Scientist: The target is a bacterial PD-(D/E)XK nuclease superfamily protein, or possibly one domain of it.

Target sequence: MPLFNLFDKFHQIVRQLRYRYDSRETLNVHDEYDMQNLLHSLLHLYFDDIRPEEWTPSYAGKSSRMDFLLKDYKIIIEVKKTRKGLTERELGTQLIDDIARYKSHPDCETLLCFTYDPEGLIGNPRGLENDLNRQEENGLNVKVIIRP

Starting minibinder: MGRRVRRFFRELFKLYERDRREERRREDDDDDDDDDDDDEEFEEDLEEFKDALKDVLEEFAGDSGTDVDEFRAYVDEEFEEWLKVFRKRRRKR

This is the structural model for those sequences.
Amino acid sequence: MPLFNLFDKFHQIVRQLRYRYDSRETLNVHDEYDMQNLLHSLLHLYFDDIRPEEWTPSYAGKSSRMDFLLKDYKIIIEVKKTRKGLTERELGTQLIDDIARYKSHPDCETLLCFTYDPEGLIGNPRGLENDLNRQEENGLNVKVIIRP
Amino acid sequence: MGRRVRRFFRELFKLYERDRREERRREDDDDDDDDDDDDEEFEEDLEEFKDALKDVLEEFAGDSGTDVDEFRAYVDEEFEEWLKVFRKRRRKR
């Protein structure tokens, strides 16, 4: 799956774009918004129709949370970035809430929850993935992917 | 195929310009000197960025169904088009 390969390599891409020149950084991913925008550009290499689900930039400068819909594939990608002050329990609750919300979405057969944890704030990322990953024959397929 | 690379570059470049604009606000002053040193530094930054992109994207070309050499050619072409646009904008300012 080219999409999973992209998630696997996302941190390496961020590092290569940041540390190309040791005295000068070229592109930095500081927050979830930067992560969303970088991922959005990378998705254009694979997909022609990428729609932010209900995302609309506000003229007043408010940023909106962006979820990606790959409508032709019935995939929704939910993106999160860890930060200091967000506990692993709070992250798990947010992921469970997202899963529950998208179960009734008419265009969604697969939910990919990509969490970027460059500082390693999640103590057991594989355990959290295993707790939340599900494949149901008549329900939503859920893949939680925490990288690195 | 070229359209995918063009869209990728457009979106990524918006992020790059936003990041650079935020750094200018923090450094203050001044202005426009518009001197050639700033232009040369910017173009060097873009070449470094282009080289990093080509290295990173080579692995993704097979996943997207595009030949690696074709991807590289599209990256080079799109980068040159953006350089022309940037050179025009700086001269108009």

Colleague: All structures and binding effects here are computed rather than measured.

Scientist: In the first trial, does the binder swap A52S make binding tighter or looser?

Colleague: Neither; it is predicted to bind about as well. On helix 2, A52 rests against target R20. Serine instead hydrogen-bonds to the backbone of target Q16 and touches L17, while binder E48 loses contact with target Y21. These changes seem to cancel, so the starting design remains the parent, the best so far.

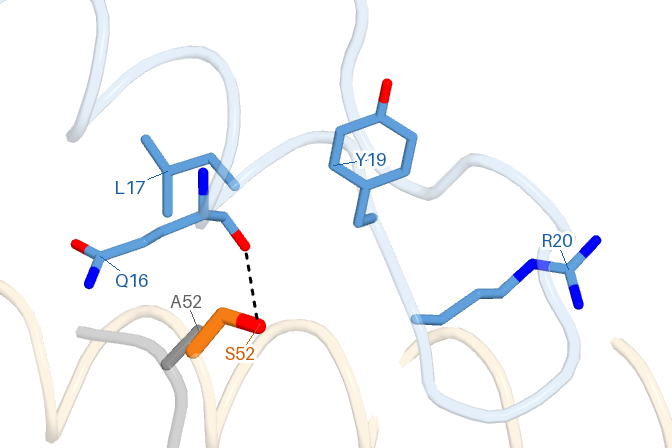
A52S near target Q16, L17, Y19 and R20, with the old side chain gray, the new one orange and target residues blue. These views use one predicted model apiece and draw its polar contacts as dashes; the text follows the consensus of the predictions, so the two can differ.

Scientist: Should I expect R4L to leave binding intact, or change it?

Colleague: Expect a change for the worse. R4, on helix 1, forms a salt bridge with target D48, hydrogen-bonds to the Y46 backbone and leans on L45. Leucine's side chain can make neither polar interaction, which may explain the loss, although the variant cannot be placed reliably on the target. R4 stays.

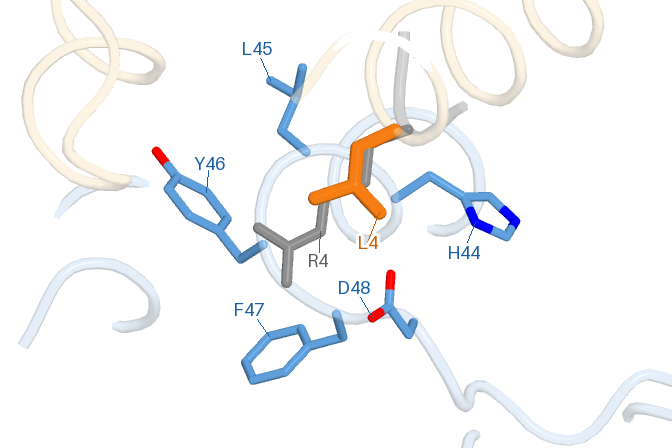
R4L beside target H44, L45, Y46, F47 and D48.

Scientist: Rate E23R: helps, hurts, or neutral?

Colleague: It helps predicted binding. E23, on helix 1, has no stable contact with the target. Arginine lies against target E25 and hydrogen-bonds to the backbone of E25 and T26. It probably suits this loop because it can donate hydrogen bonds to backbone carbonyls and brings positive charge near an acidic residue. This variant becomes the parent.

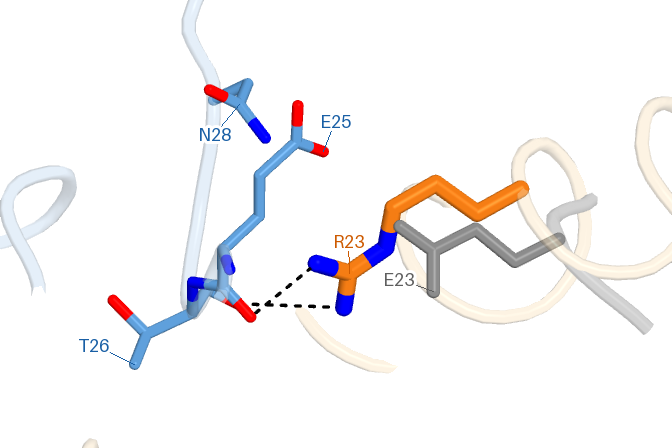
E23R with target E25, T26 and N28.

Scientist: Is the binder worse than that parent after L12M?

Colleague: No, modelled binding is about the same. L12, on helix 1, only grazes target L27, L38 and S41, whereas the flexible methionine settles against L38 and S41. Elsewhere, contacts trade off: binder D63 gains a salt bridge with target K9, for example, while binder F49 loses target L17. The swap is not kept.

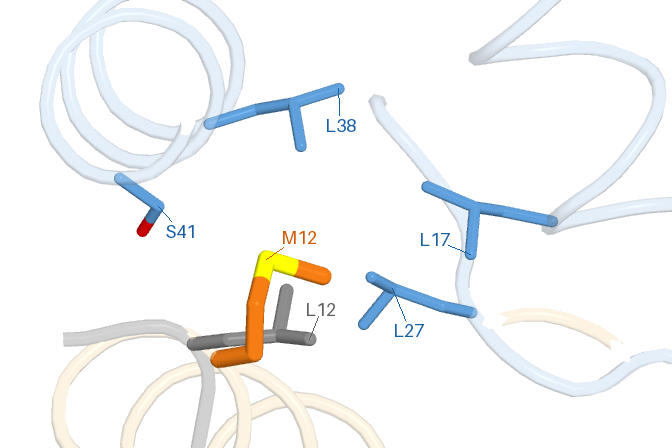
L12M among target L17, L27, L38 and S41.

Scientist: Before I put L12P/D45I on the order sheet, does it hurt binding?

Colleague: Yes, predicted binding suffers badly. In the parent, L12 makes those light contacts, and D45 on helix 2 brushes target R24 and T26. The variant has no trustworthy bound structure. Proline may disrupt helix 1, and isoleucine removes a negative charge near target R24, but this trial cannot separate their effects. Both are dropped.

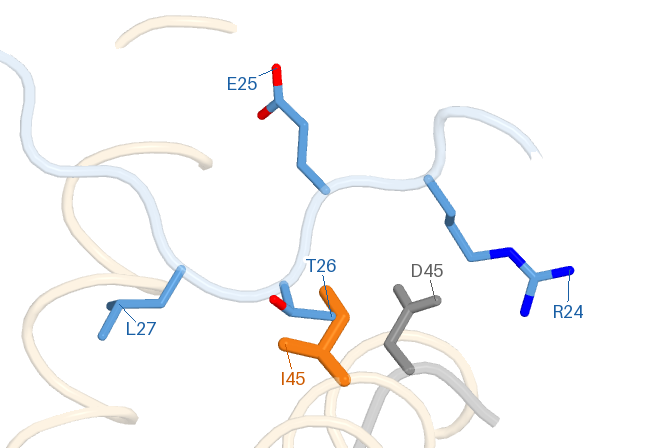
D45I near target R24, E25, T26 and L27, with the variant laid onto the earlier design's pose.

Scientist: True or false: L15I/R23T strengthens binding.

Colleague: False; computed binding gets weaker. On helix 1, L15 nestles against target L27, N37 and L38, and isoleucine keeps only N37. The short threonine at 23 loses arginine's hydrogen bonds to the target's E25 and T26 backbone. Either loss could matter, despite a new contact between binder D45 and target R20. The parent stands.

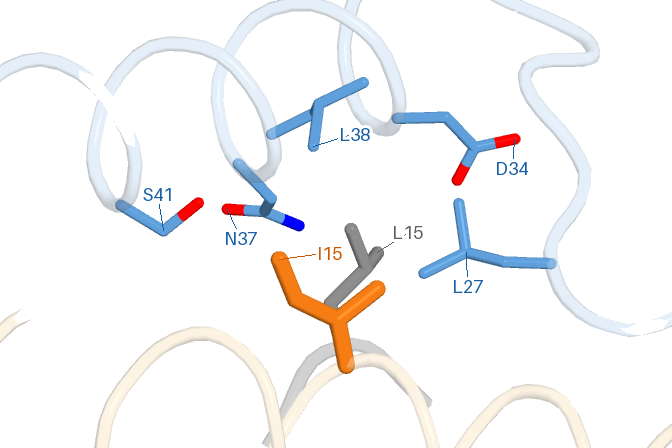
L15I with target L27, D34, N37, L38 and S41.

Scientist: Does F8Y/E48D bind more tightly or more loosely than the parent?

Colleague: More loosely, by prediction. F8, on helix 1, sits against target S41, L42 and L45. Tyrosine leaves those leucines for target H40, S41 and H44, hydrogen-bonding to H40. On helix 2, shortening binder E48 costs its salt bridge with target R20. The binder also shifts, and its R4 loses the bridge to target D48. A hydroxyl may suit the leucine patch poorly, but neither swap can be blamed alone, and neither is kept.

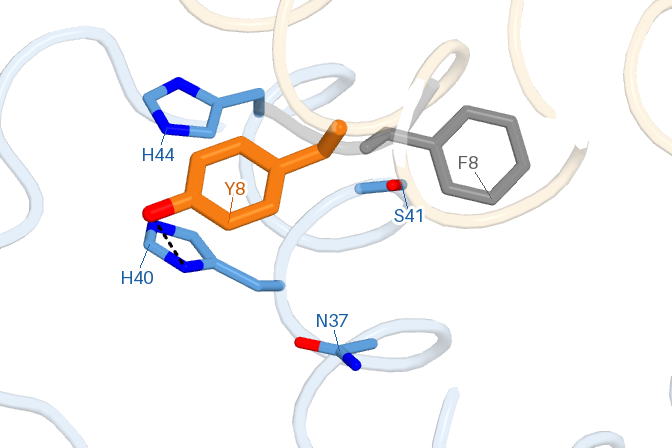
F8Y near target N37, H40, S41 and H44, with the old binder laid onto the new pose.

Scientist: Should I expect E44K to change binding?

Colleague: Expect it to leave binding intact. Neither glutamate nor lysine at this helix 2 position holds a lasting target contact, which probably explains why reversing the charge is tolerated. The parent keeps E44.

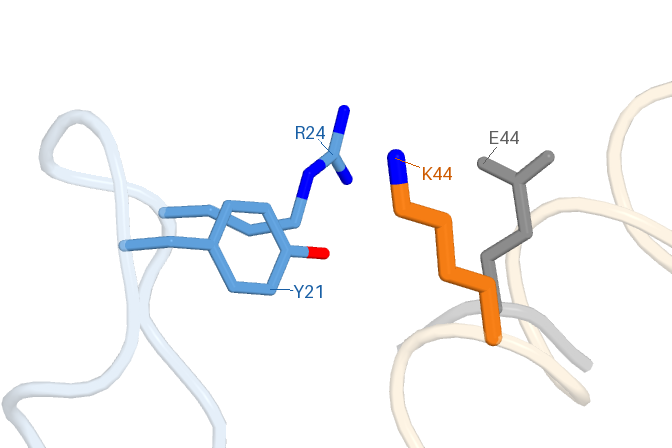
E44K with target Y21 and R24.

Scientist: How would you rate D45E?

Colleague: Neutral for predicted binding. Binder D45 skims target R24 and T26, and glutamate skims only T26. The charge is preserved and the extra length finds no firm partner, so D45 stays.

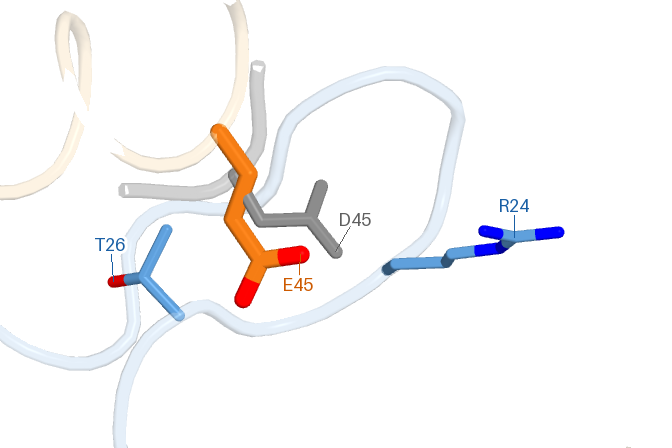
D45E beside target R24 and T26.

Scientist: Before I order Y16S, does it hurt binding?

Colleague: Yes, modelled binding is far weaker. Y16, on helix 1, makes only glancing contact with target T26 and L27, and the variant's placement is uncertain, so the contacts don't explain so large a loss. Perhaps the ring supports the binder's own fold in a way that small serine cannot. Y16 is retained.

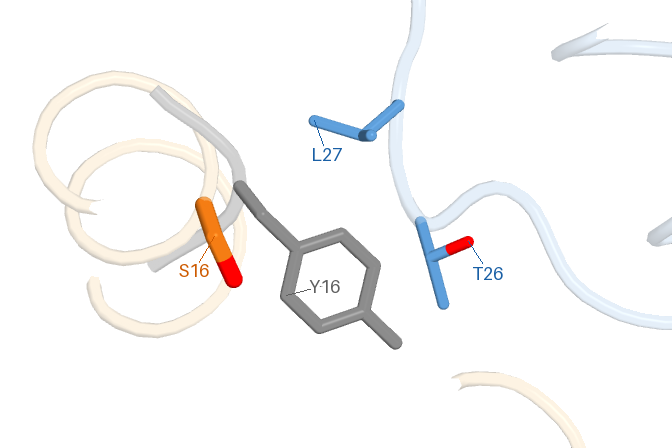
Y16S near target T26 and L27.

Scientist: Is L15I/E59K a worse binder than the parent?

Colleague: Yes, it is predicted to bind worse. This time isoleucine keeps the contacts with target L27, N37 and L38. On helix 2, E59K exchanges a salt bridge with target K9 for a hydrogen bond to target Q16. Positive charge near K9 may be unfavorable, but isoleucine, branched close to the backbone, may also suit the helix less well. Neither swap is carried forward.

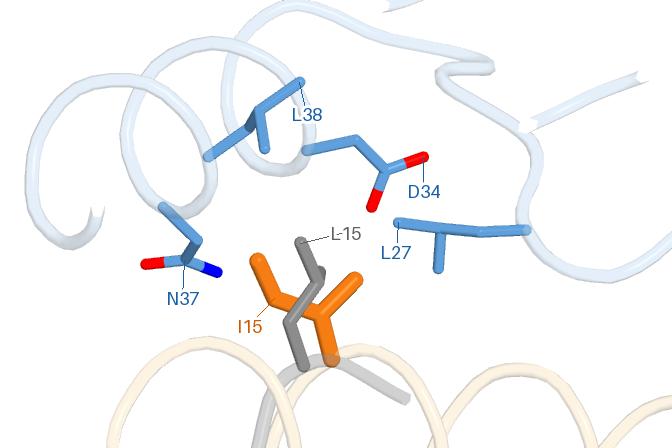
L15I among target L27, D34, N37 and L38.

Scientist: True or false: F60I strengthens binding.

Colleague: True, computed binding improves. F60, on helix 2, presses against target L45 and Y46, while isoleucine lightly touches those and K9, I13 and L42. Around it, binder S64 meets target Y46, and F71 on binder helix 3 meets target L45. The salt bridge to target K9 passes from binder E59 to D63. A smaller hydrophobic side chain may let its neighbors settle closer. F60I joins E23R in the parent.

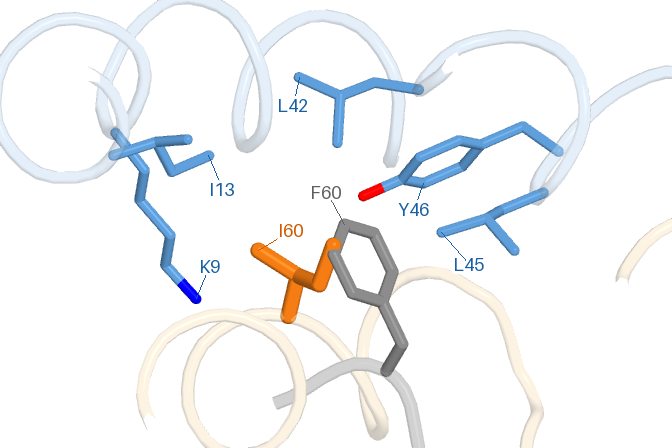
F60I with target K9, I13, L42, L45 and Y46.

Scientist: Does R4T bind more tightly or more loosely than this parent?

Colleague: Much more loosely, in the prediction. Binder R4 touches target H44 and forms a salt bridge with D48. Threonine touches target H44 and L45 and still hydrogen-bonds to D48, but carries no charge. Since leucine also loses ground here, the position probably needs a long, positive side chain. R4 stays.

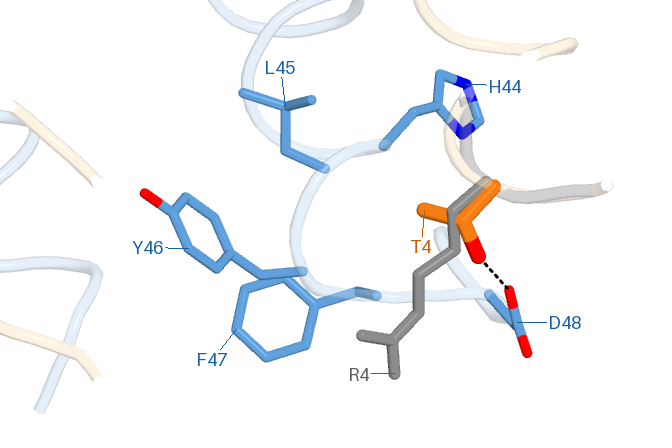
R4T beside target H44, L45, Y46, F47 and D48.

Scientist: Would E41T leave binding intact, or change it?

Colleague: It is expected to leave it intact. In this parent, E41 on helix 2 scarcely reaches target R24, so there seems little to lose when threonine makes no stable contact. The parent is unchanged.

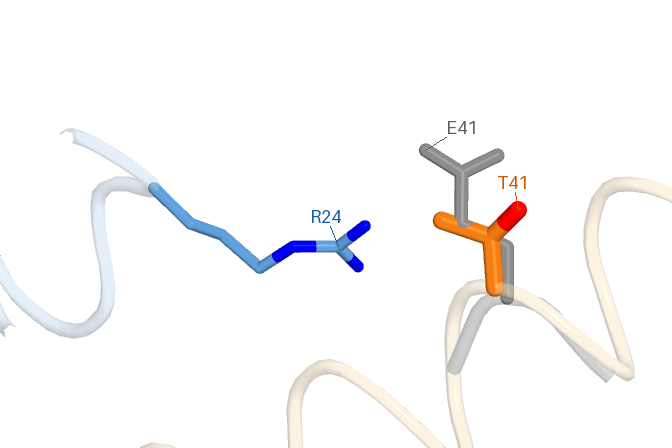
E41T near target R24.

Scientist: Rate the binder swaps R24Y/S64T: helpful, harmful, or neutral?

Colleague: Helpful for predicted binding. Position 24, on binder helix 1, has no persistent target contact before or after. On helix 2, S64 touches target Y46, and threonine, with its extra methyl group, reaches L45 too. Binder R4, E44 and D63 gain contacts with target F47, R24 and Y46 respectively, while binder D19 loses a hydrogen bond to the target's N28 backbone. The added packing is a plausible cause, but neither swap is tested alone. Both are kept.

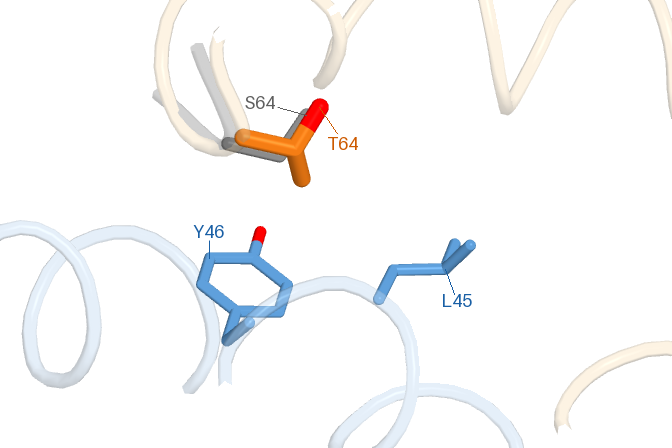
S64T with target L45 and Y46.

Scientist: Which design is best overall?

Colleague: The one carrying E23R/R24Y/F60I/S64T. It is predicted to bind far better than the start, with a confidently modelled interface.

Final sequence: MGRRVRRFFRELFKLYERDRRERYRREDDDDDDDDDDDDEEFEEDLEEFKDALKDVLEEIAGDTGTDVDEFRAYVDEEFEEWLKVFRKRRRKR

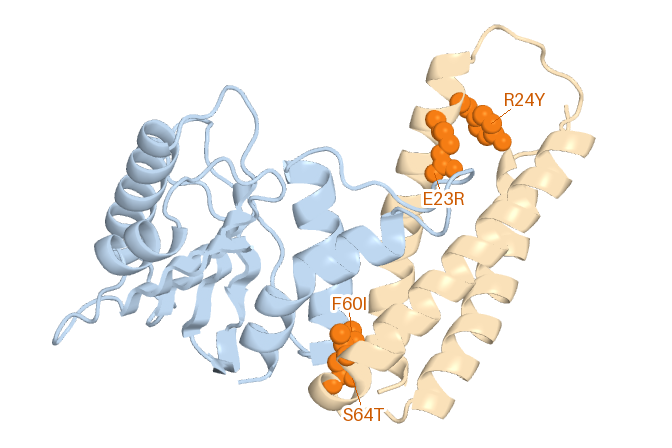
The whole final complex, with the target pale blue, the binder pale orange and side chains that differ from the start as orange spheres.

Scientist: What does this target want from a binder?

Colleague: The predictions favor a hydrophobic center. Binder F8 covers target L42 and L45, binder L15 covers target L27 and L38, and binder F49, L53 and V56 gather around target L17. Near target L45 and Y46, they favor isoleucine over phenylalanine at binder position 60, and possibly threonine at 64.

Around that center, they favor arginine at binder position 4, for target D48, and at 23, for the target's E25 and T26 backbone. Acidic residues on helix 2 face target K9, R20 and R24, though binder positions 41, 44 and 45 each tolerate the single swap tried.

They argue against removing the binder's R4 charge or shrinking Y16 to serine, however slight its contacts look. With less certainty, because these swaps come in pairs, they also disfavor proline at 12, tyrosine at 8, isoleucine at 15 or 45, threonine at 23, and shortening E48 or reversing the charge of E59.